Fitting a nanobody to a charged and greasy surface

A surface that mixes charged groups with exposed hydrophobic ones poses a chemical problem: a binder must cover the greasy patches without stranding nearby charges away from water. The target here, a polymerase beta nucleotidyltransferase domain-containing protein from Candidatus Shapirobacteria, presented such a surface to a nanobody. All structures and binding effects described were predicted by computer, and none is an experimental finding.

Target sequence: MKKIYKNIALKYASILNKNGINVDALYLFGSRIKGTNDKYSDLDTCIVSKSFGEDRVKNSADLYFYTKNASPLIEPHPFSLTDFKDKSNDFAQEIQKTGVRII

Starting nanobody sequence: QVKLEESGGGLVQAGGSLRLSCAASGSISGVRYMGWFRQAPGKEREFVADISLRGGYTYYADSVKGRFTIYRDNYKNTVYLQMNSLKPEDTAVYYCNAIELKPFRVYWGQGTQVTVSS

Co-folded model of the target and the binder:
């Protein structure tokens, strides 16, 4: 994984925490982590937060708002603590298996 | 622009089943999630379920887990909500939505009424 992606992730987590979105975990995943990306590929960023409820629209809007202060590469994916720990949540399981945990 | 066309609502007795459909058209290449919200009279709209379009991963509100199933047909760009073991408290207008994550955009259908009689 390129060090620039880790630096982007750390900056984003700092911004989120400063603005009331607890970052309980941060995973990078997707094509840039697998090495199958092109120059237009997003940096898929999973944010696990106790601040998130079930409403993906609200959680996604909140995460996107702060990407402009970090990097235009970020595609943010919100997860609540409950959903990320749920072993039946196959997306969360895939991220834990194939992603890189930064926080 | 993304256009969403819902269908499949109706009147059903408690314990019954319905299947909702939501067909997406237009500029859909940026859509990352499709899903369902519902709104009962006098209540705020609440999340029901969604599915990621890059892998088919599903996510459900606690109130519907084990009773509702969301799935998709990628060739038709259509998402379905199979609703089983329906209860009167499931009565609501059900809205399909689609989400782009970057830039963030949300699209809504016009809604389809589901009424569960006791």
């Amino acid at each position: 994984m390129k060090k620039i992606y880790k630096n982007i992730a750390l900056k984003y987590a700092s911004i989120l925490n400063k603005n009331g979105i607890n970052v309980d975990a941060l995973y990078l995943f997707g094509s840039r982590i697998k090495g199958t990306n092109d120059k237009y590929s997003d940096l898929d960023t999973c944010i696990v937060s106790k601040s998130f409820g079930e409403d993906r629209v609200k959680n996604s809007a909140d995460l996107y708002f702060y990407t402009k202060n970090a990097s235009p590469l970020i595609e943010p994916h919100p997860f609540s603590l409950t959903d990320f720990k749920d072993k039946s949540n196959d997306f969360a399981q895939e991220i834990q298996k194939t992603g890189v945990r930064i926080i | 622009q993304v256009k969403l066309e819902e269908s499949g609502g109706g009147l059903v007795q408690a314990g019954g089943s319905l299947r909702l459909s939501c067909a997406a058209s237009g500029s859909i290449s940026g859509v990352r999630y499709m899903g369902w919200f519902r709104q009962a009279p006098g209540k705020e709209r609440e999340f029901v379920a969604d599915i990621s379009l890059r892998g088919g991963y599903t996510y459900y509100a606690d109130s519907v887990k084990g009773r509702f199933t969301i799935y998709r047909d990628n060739y038709k760009n259509t998402v379905y909500l199979q609703m089983n073991s329906l209860k009167p408290e499931d009565t609501a207008v059900y809205y399909c939505n689609a989400i782009e994550l970057k830039p963030f955009r949300v699209y809504w259908g016009q809604g389809t009424q589901v009424t569960v009689s006791s």

Residues are numbered sequentially along each chain, without antibody conventions. The nanobody's CDR3 loop lay against a target helix bearing Arg56, Val57, Ser60, Ala61 and Tyr64. Its CDR2 reached the target's Phe91, and its basic side chains met acids including Asp42 and Glu75. Each trial made one mutation in the parent, the best design up to then.

With Y57K in CDR2, the complex seemed about as tightly bound in the model, and the parent was kept. Tyrosine had rested against the target's Asp90, Phe91 and Glu94. Lysine instead formed a salt bridge with Asp86, hydrogen-bonded to Ser88 and touched Asn89, apparently an even exchange.

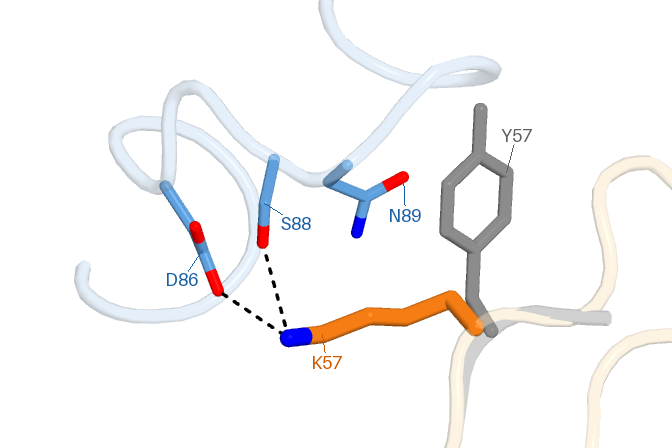
Y57K near the target's Asp86, Ser88 and Asn89, with the old binder laid onto the new pose, the old side chain gray, the new one orange and target residues blue. The close-ups each come from a single predicted structure, whose polar contacts are dashed; the text counts only contacts that most of the models share.

For the V106F variant in CDR3, predicted affinity fell, and the mutation was dropped. Both side chains touched the target's Val57, so the ring found no new partner. Its bulk may have fitted poorly, although the contacts did not establish this.

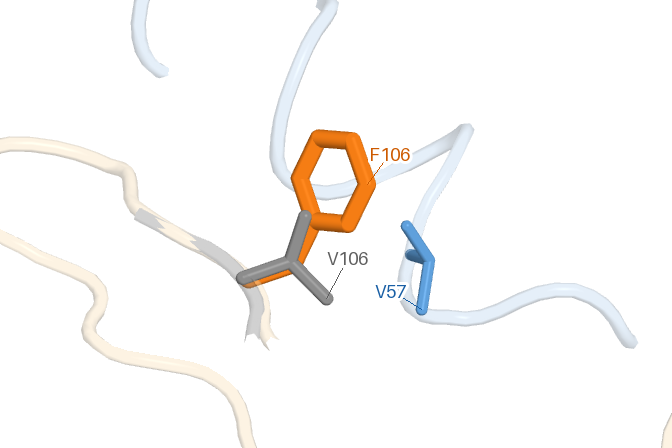
V106F beside the target's Val57.

With F104D in CDR3, the predicted hold on the target loosened greatly, and the variant was discarded. Phenylalanine had covered the target's Val57, Ser60, Ala61 and Tyr64. The variant could not be placed reliably, plausibly because a small, charged carboxylate cannot replace a ring on a largely nonpolar patch.

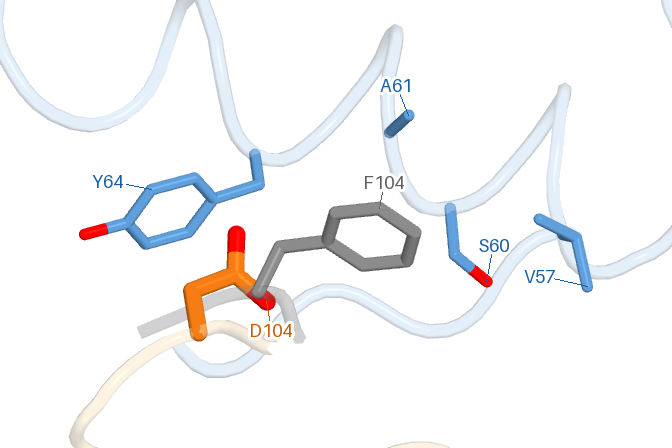
F104D, laid onto the parent's pose, with the target's Val57, Ser60, Ala61 and Tyr64.

Following S52T in CDR2, the modelled complex was more stable, and this variant became the parent. Serine had made no consistent contact, whereas threonine, larger by a methyl group, reached the target's Phe91. The nanobody's Arg45 also gained a salt bridge to the target's Asp55, so the benefit may not have been purely local.

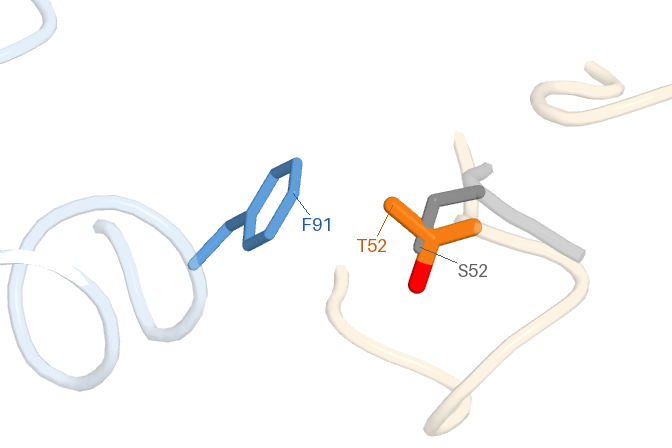
S52T beside the target's Phe91.

With Y59L in CDR2, the nanobody was predicted to bind much as before, and the parent stayed. Leucine still touched the target's Asp83 but lost tyrosine's hydrogen bond to it and the contact with Asn89. Those interactions evidently added little.

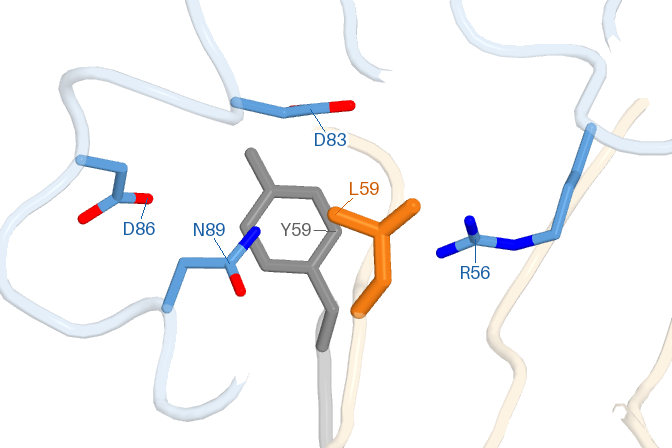
Y59L with the target's Arg56, Asp83, Asp86 and Asn89.

Against the parent, Y33L in CDR1 likely lost on predicted binding and was set aside. Tyrosine had lain against the target's Arg56 and Phe91 and hydrogen-bonded to His77. Leucine kept none of these, suggesting that it lacked the reach or polar tip this pocket suited.

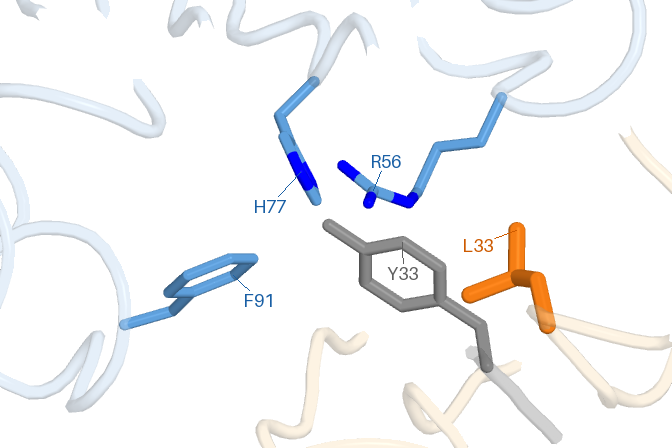
Y33L with the target's Arg56, His77 and Phe91.

With T52L, the modelled complex seemed about as tightly bound, so threonine remained. Leucine also touched the target's Phe91, but the nanobody's Tyr33 lost contact with that ring. Extra hydrophobic bulk brought no evident return.

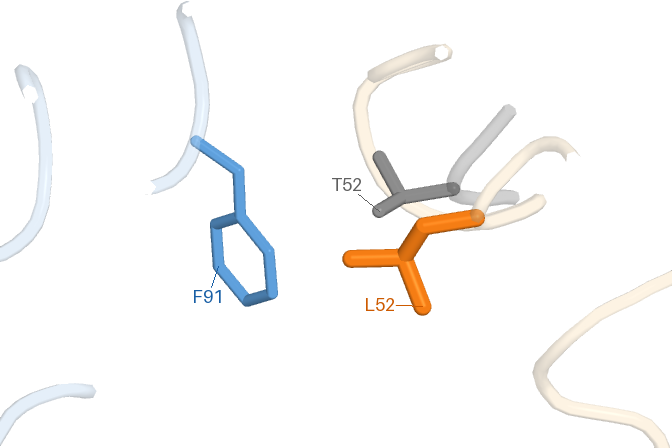
T52L beside the target's Phe91.

For the I99L variant in CDR3, predicted affinity rose sharply, making it the new parent. Isoleucine had touched the target's Arg56 and Val57, whereas leucine touched Arg56 and Ser60. These isomers differ only in where they branch, so a better fit against the helix was a reasonable inference. The gain came even though the nanobody's Tyr33 lost its His77 hydrogen bond and Phe91 contact.

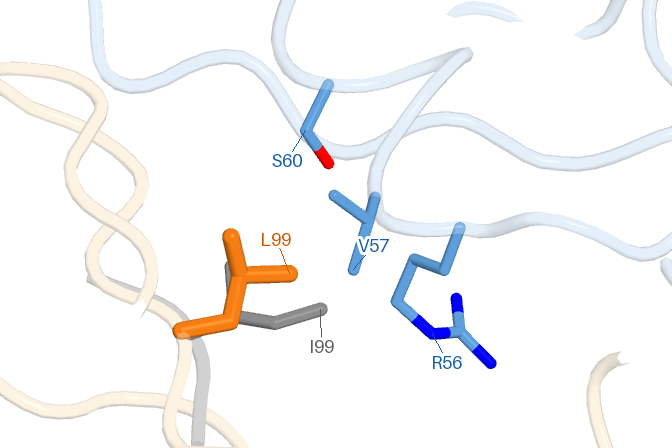
I99L with the target's Arg56, Val57 and Ser60.

With Y57N, the predicted hold was essentially unchanged, and the mutation was not adopted. Asparagine kept contact with the target's Phe91 but gave up Asp90 and Glu94. As with lysine, the tyrosine ring appeared dispensable.

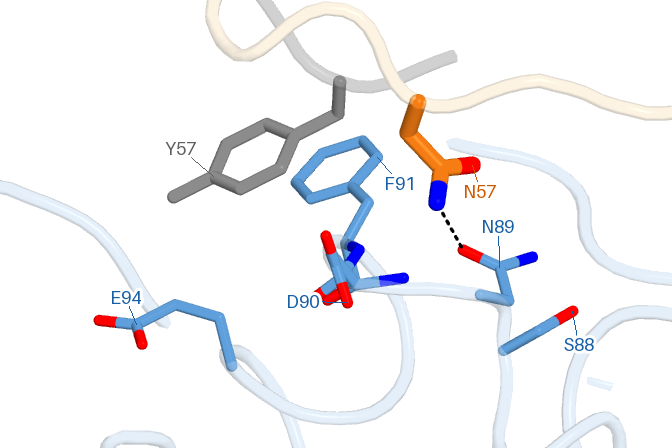
Y57N with the target's Asn89, Asp90, Phe91 and Glu94.

Following D50E in CDR2, the modelled complex was less stable, so aspartate stayed. Glutamate preserved the salt bridge to the target's Arg56, but the nanobody's framework residues Phe37 and Phe47 lost their contacts with the target's Glu54, Asp55 and Val57. The extra methylene may have nudged the partners apart there.

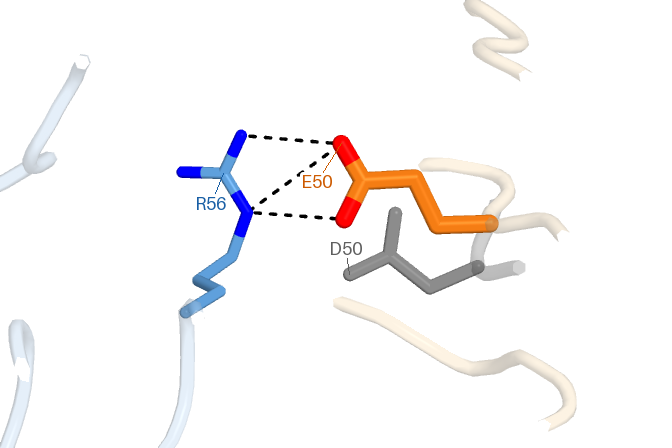
D50E beside the target's Arg56.

With Y33F, the nanobody was predicted to bind far less avidly, and tyrosine was retained. Tyrosine had rested on the target's Arg56, whereas phenylalanine only grazed Arg56 and His77, and the nanobody's Leu99 and Leu101 lost contacts too. The hydroxyl may have helped seat this region. Its hydrogen bond to His77 was not the explanation, since the parent already lacked it.

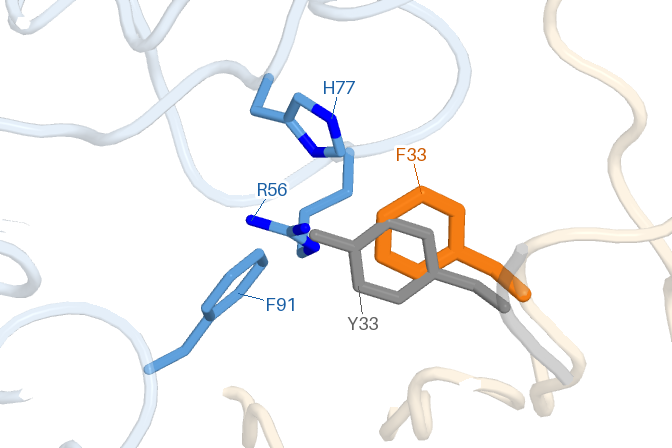
Y33F with the target's Arg56, His77 and Phe91.

Against the parent, D50Y likely lost in the computed comparison and was rejected. Tyrosine touched and hydrogen-bonded to the target's Arg56 but could not form the salt bridge. As with glutamate, the nanobody's Phe37 and Phe47 lost contacts.

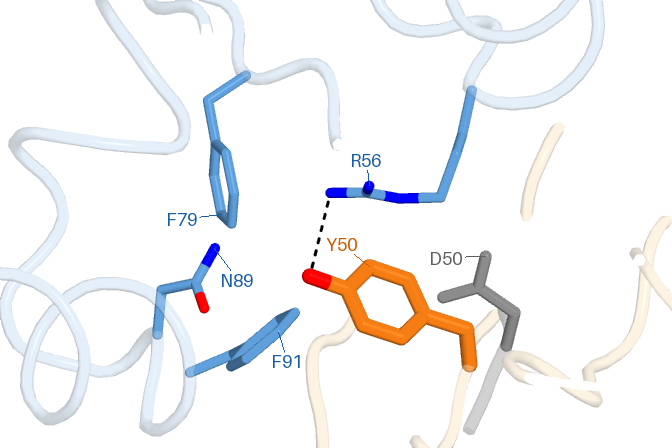
D50Y with the target's Arg56, Phe79, Asn89 and Phe91.

With D50Q, the modelled complex seemed more loosely bound, and the parent again stood. Glutamine replaced the salt bridge to the target's Arg56 with a hydrogen bond, while the nanobody's Tyr33 and Leu99 lost touch with that arginine. Together, the replacements suggested that position 50 needed both a negative charge and a short side chain.

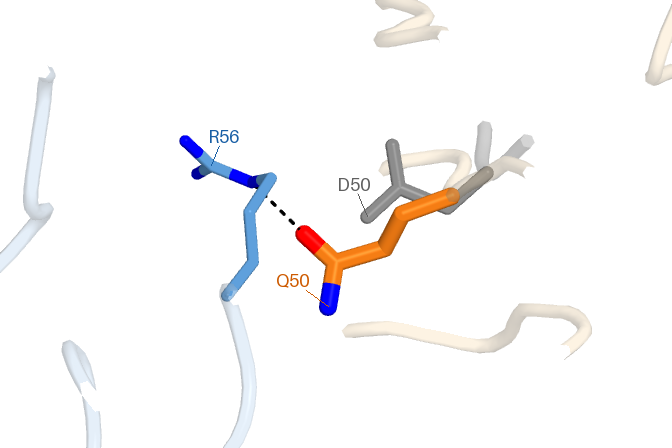
D50Q beside the target's Arg56.

For the T52N variant, predicted affinity stayed roughly level, and threonine was kept. Asparagine only brushed the target's Phe91, so close contact with that ring could not fully explain threonine's earlier advantage over serine.

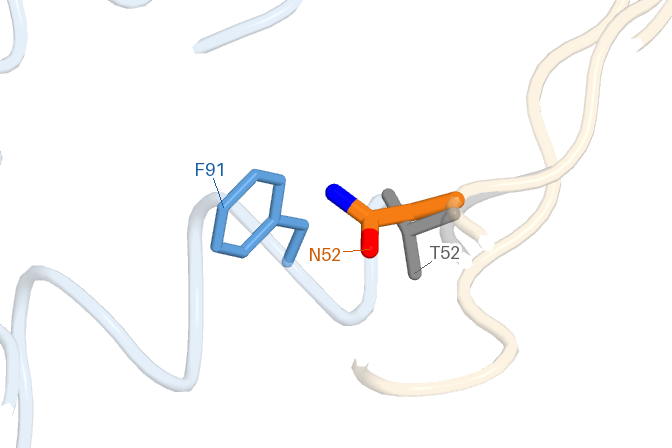
T52N beside the target's Phe91.

With R105K in CDR3, the predicted hold was about the same, and the parent was unchanged. Neither side chain engaged the target consistently, and the swap preserved the positive charge.

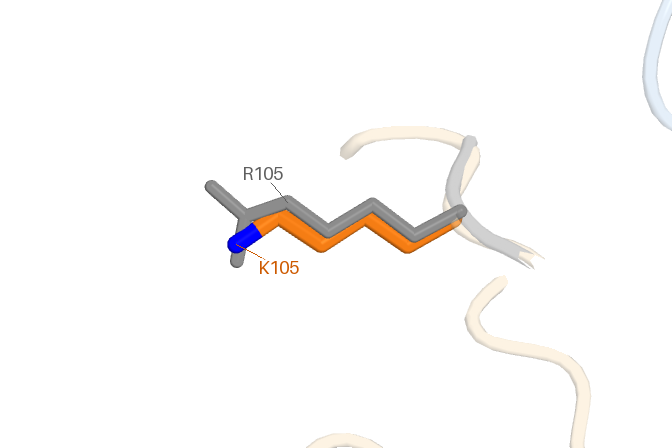
R105K, with no target residue close enough to be drawn.

Following G30R in CDR1, the modelled complex was more stable, and the mutation was carried forward. Glycine had made no lasting contact, whereas arginine formed salt bridges with the target's Asp42 and Glu75. The nanobody's Arg32 and Lys102 already served this acidic patch, which apparently had room for more positive charge.

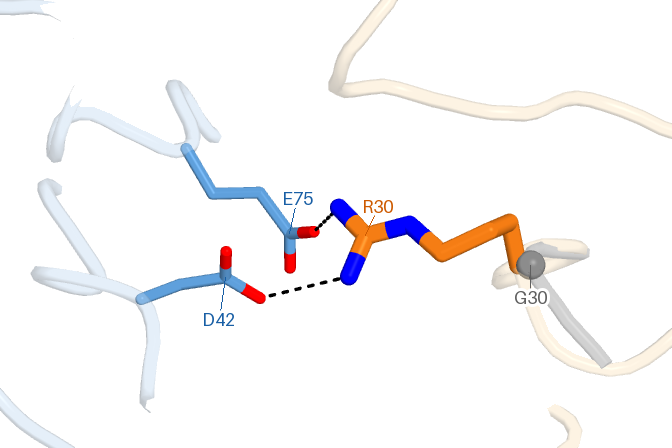
G30R with the target's Asp42 and Glu75.

With L101F in CDR3, the nanobody was expected to bind about as before, so leucine stayed. Leucine had touched the target's Glu75 and His77, whereas phenylalanine touched Glu75 and Ser60. The nanobody's Tyr33 regained its His77 hydrogen bond while its Leu99, Pro103 and Phe104 lost contacts, changes that may have cancelled.

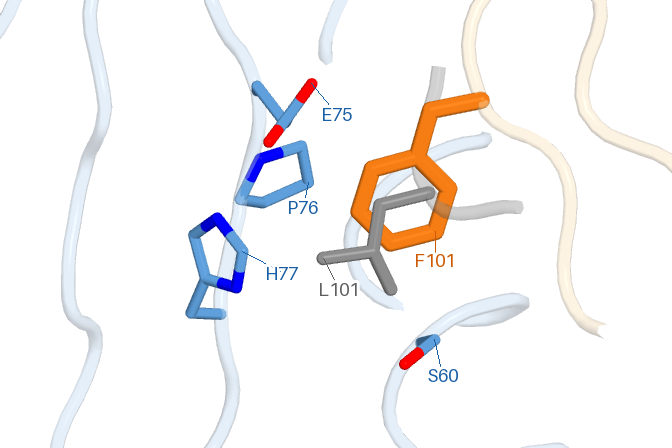
L101F with the target's Ser60, Glu75, Pro76 and His77.

The best design overall was S52T+I99L+G30R, with a confidently modelled interface and far better predicted binding than the starting nanobody.

Final nanobody sequence: QVKLEESGGGLVQAGGSLRLSCAASGSISRVRYMGWFRQAPGKEREFVADITLRGGYTYYADSVKGRFTIYRDNYKNTVYLQMNSLKPEDTAVYYCNALELKPFRVYWGQGTQVTVSS

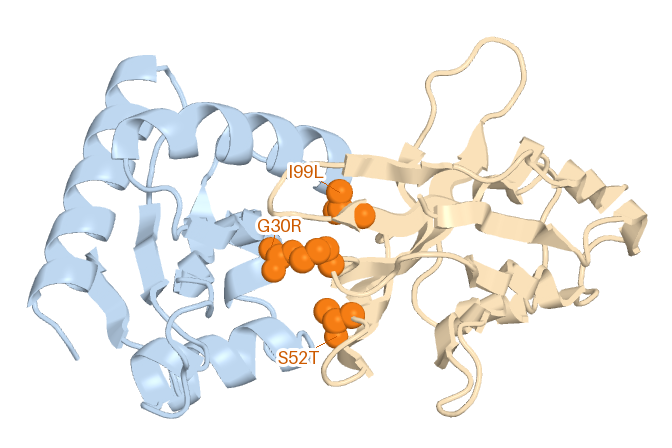
The whole final complex, with the target pale blue, the nanobody pale orange and the side chains that differ from the start as orange spheres.

The predictions favored a binder that matched both shape and charge around the target's helix. Its Arg56 was best met by the nanobody's short, acidic Asp50, flanked by Tyr33 and Leu99. The helix's nonpolar face suited Phe104, with a compact valine at position 106. The target's Asp42 and Glu75 favored basic partners, with Arg30 joining Arg32 and Lys102. Near its Phe91, threonine, leucine and asparagine served about equally at position 52, where threonine had improved on serine. Nanobody positions 57, 59, 101 and 105 tolerated the changes tried. The predictions argued against an acid at 104, a ring at 106, a longer or neutral side chain at 50, and replacing Tyr33, even with phenylalanine.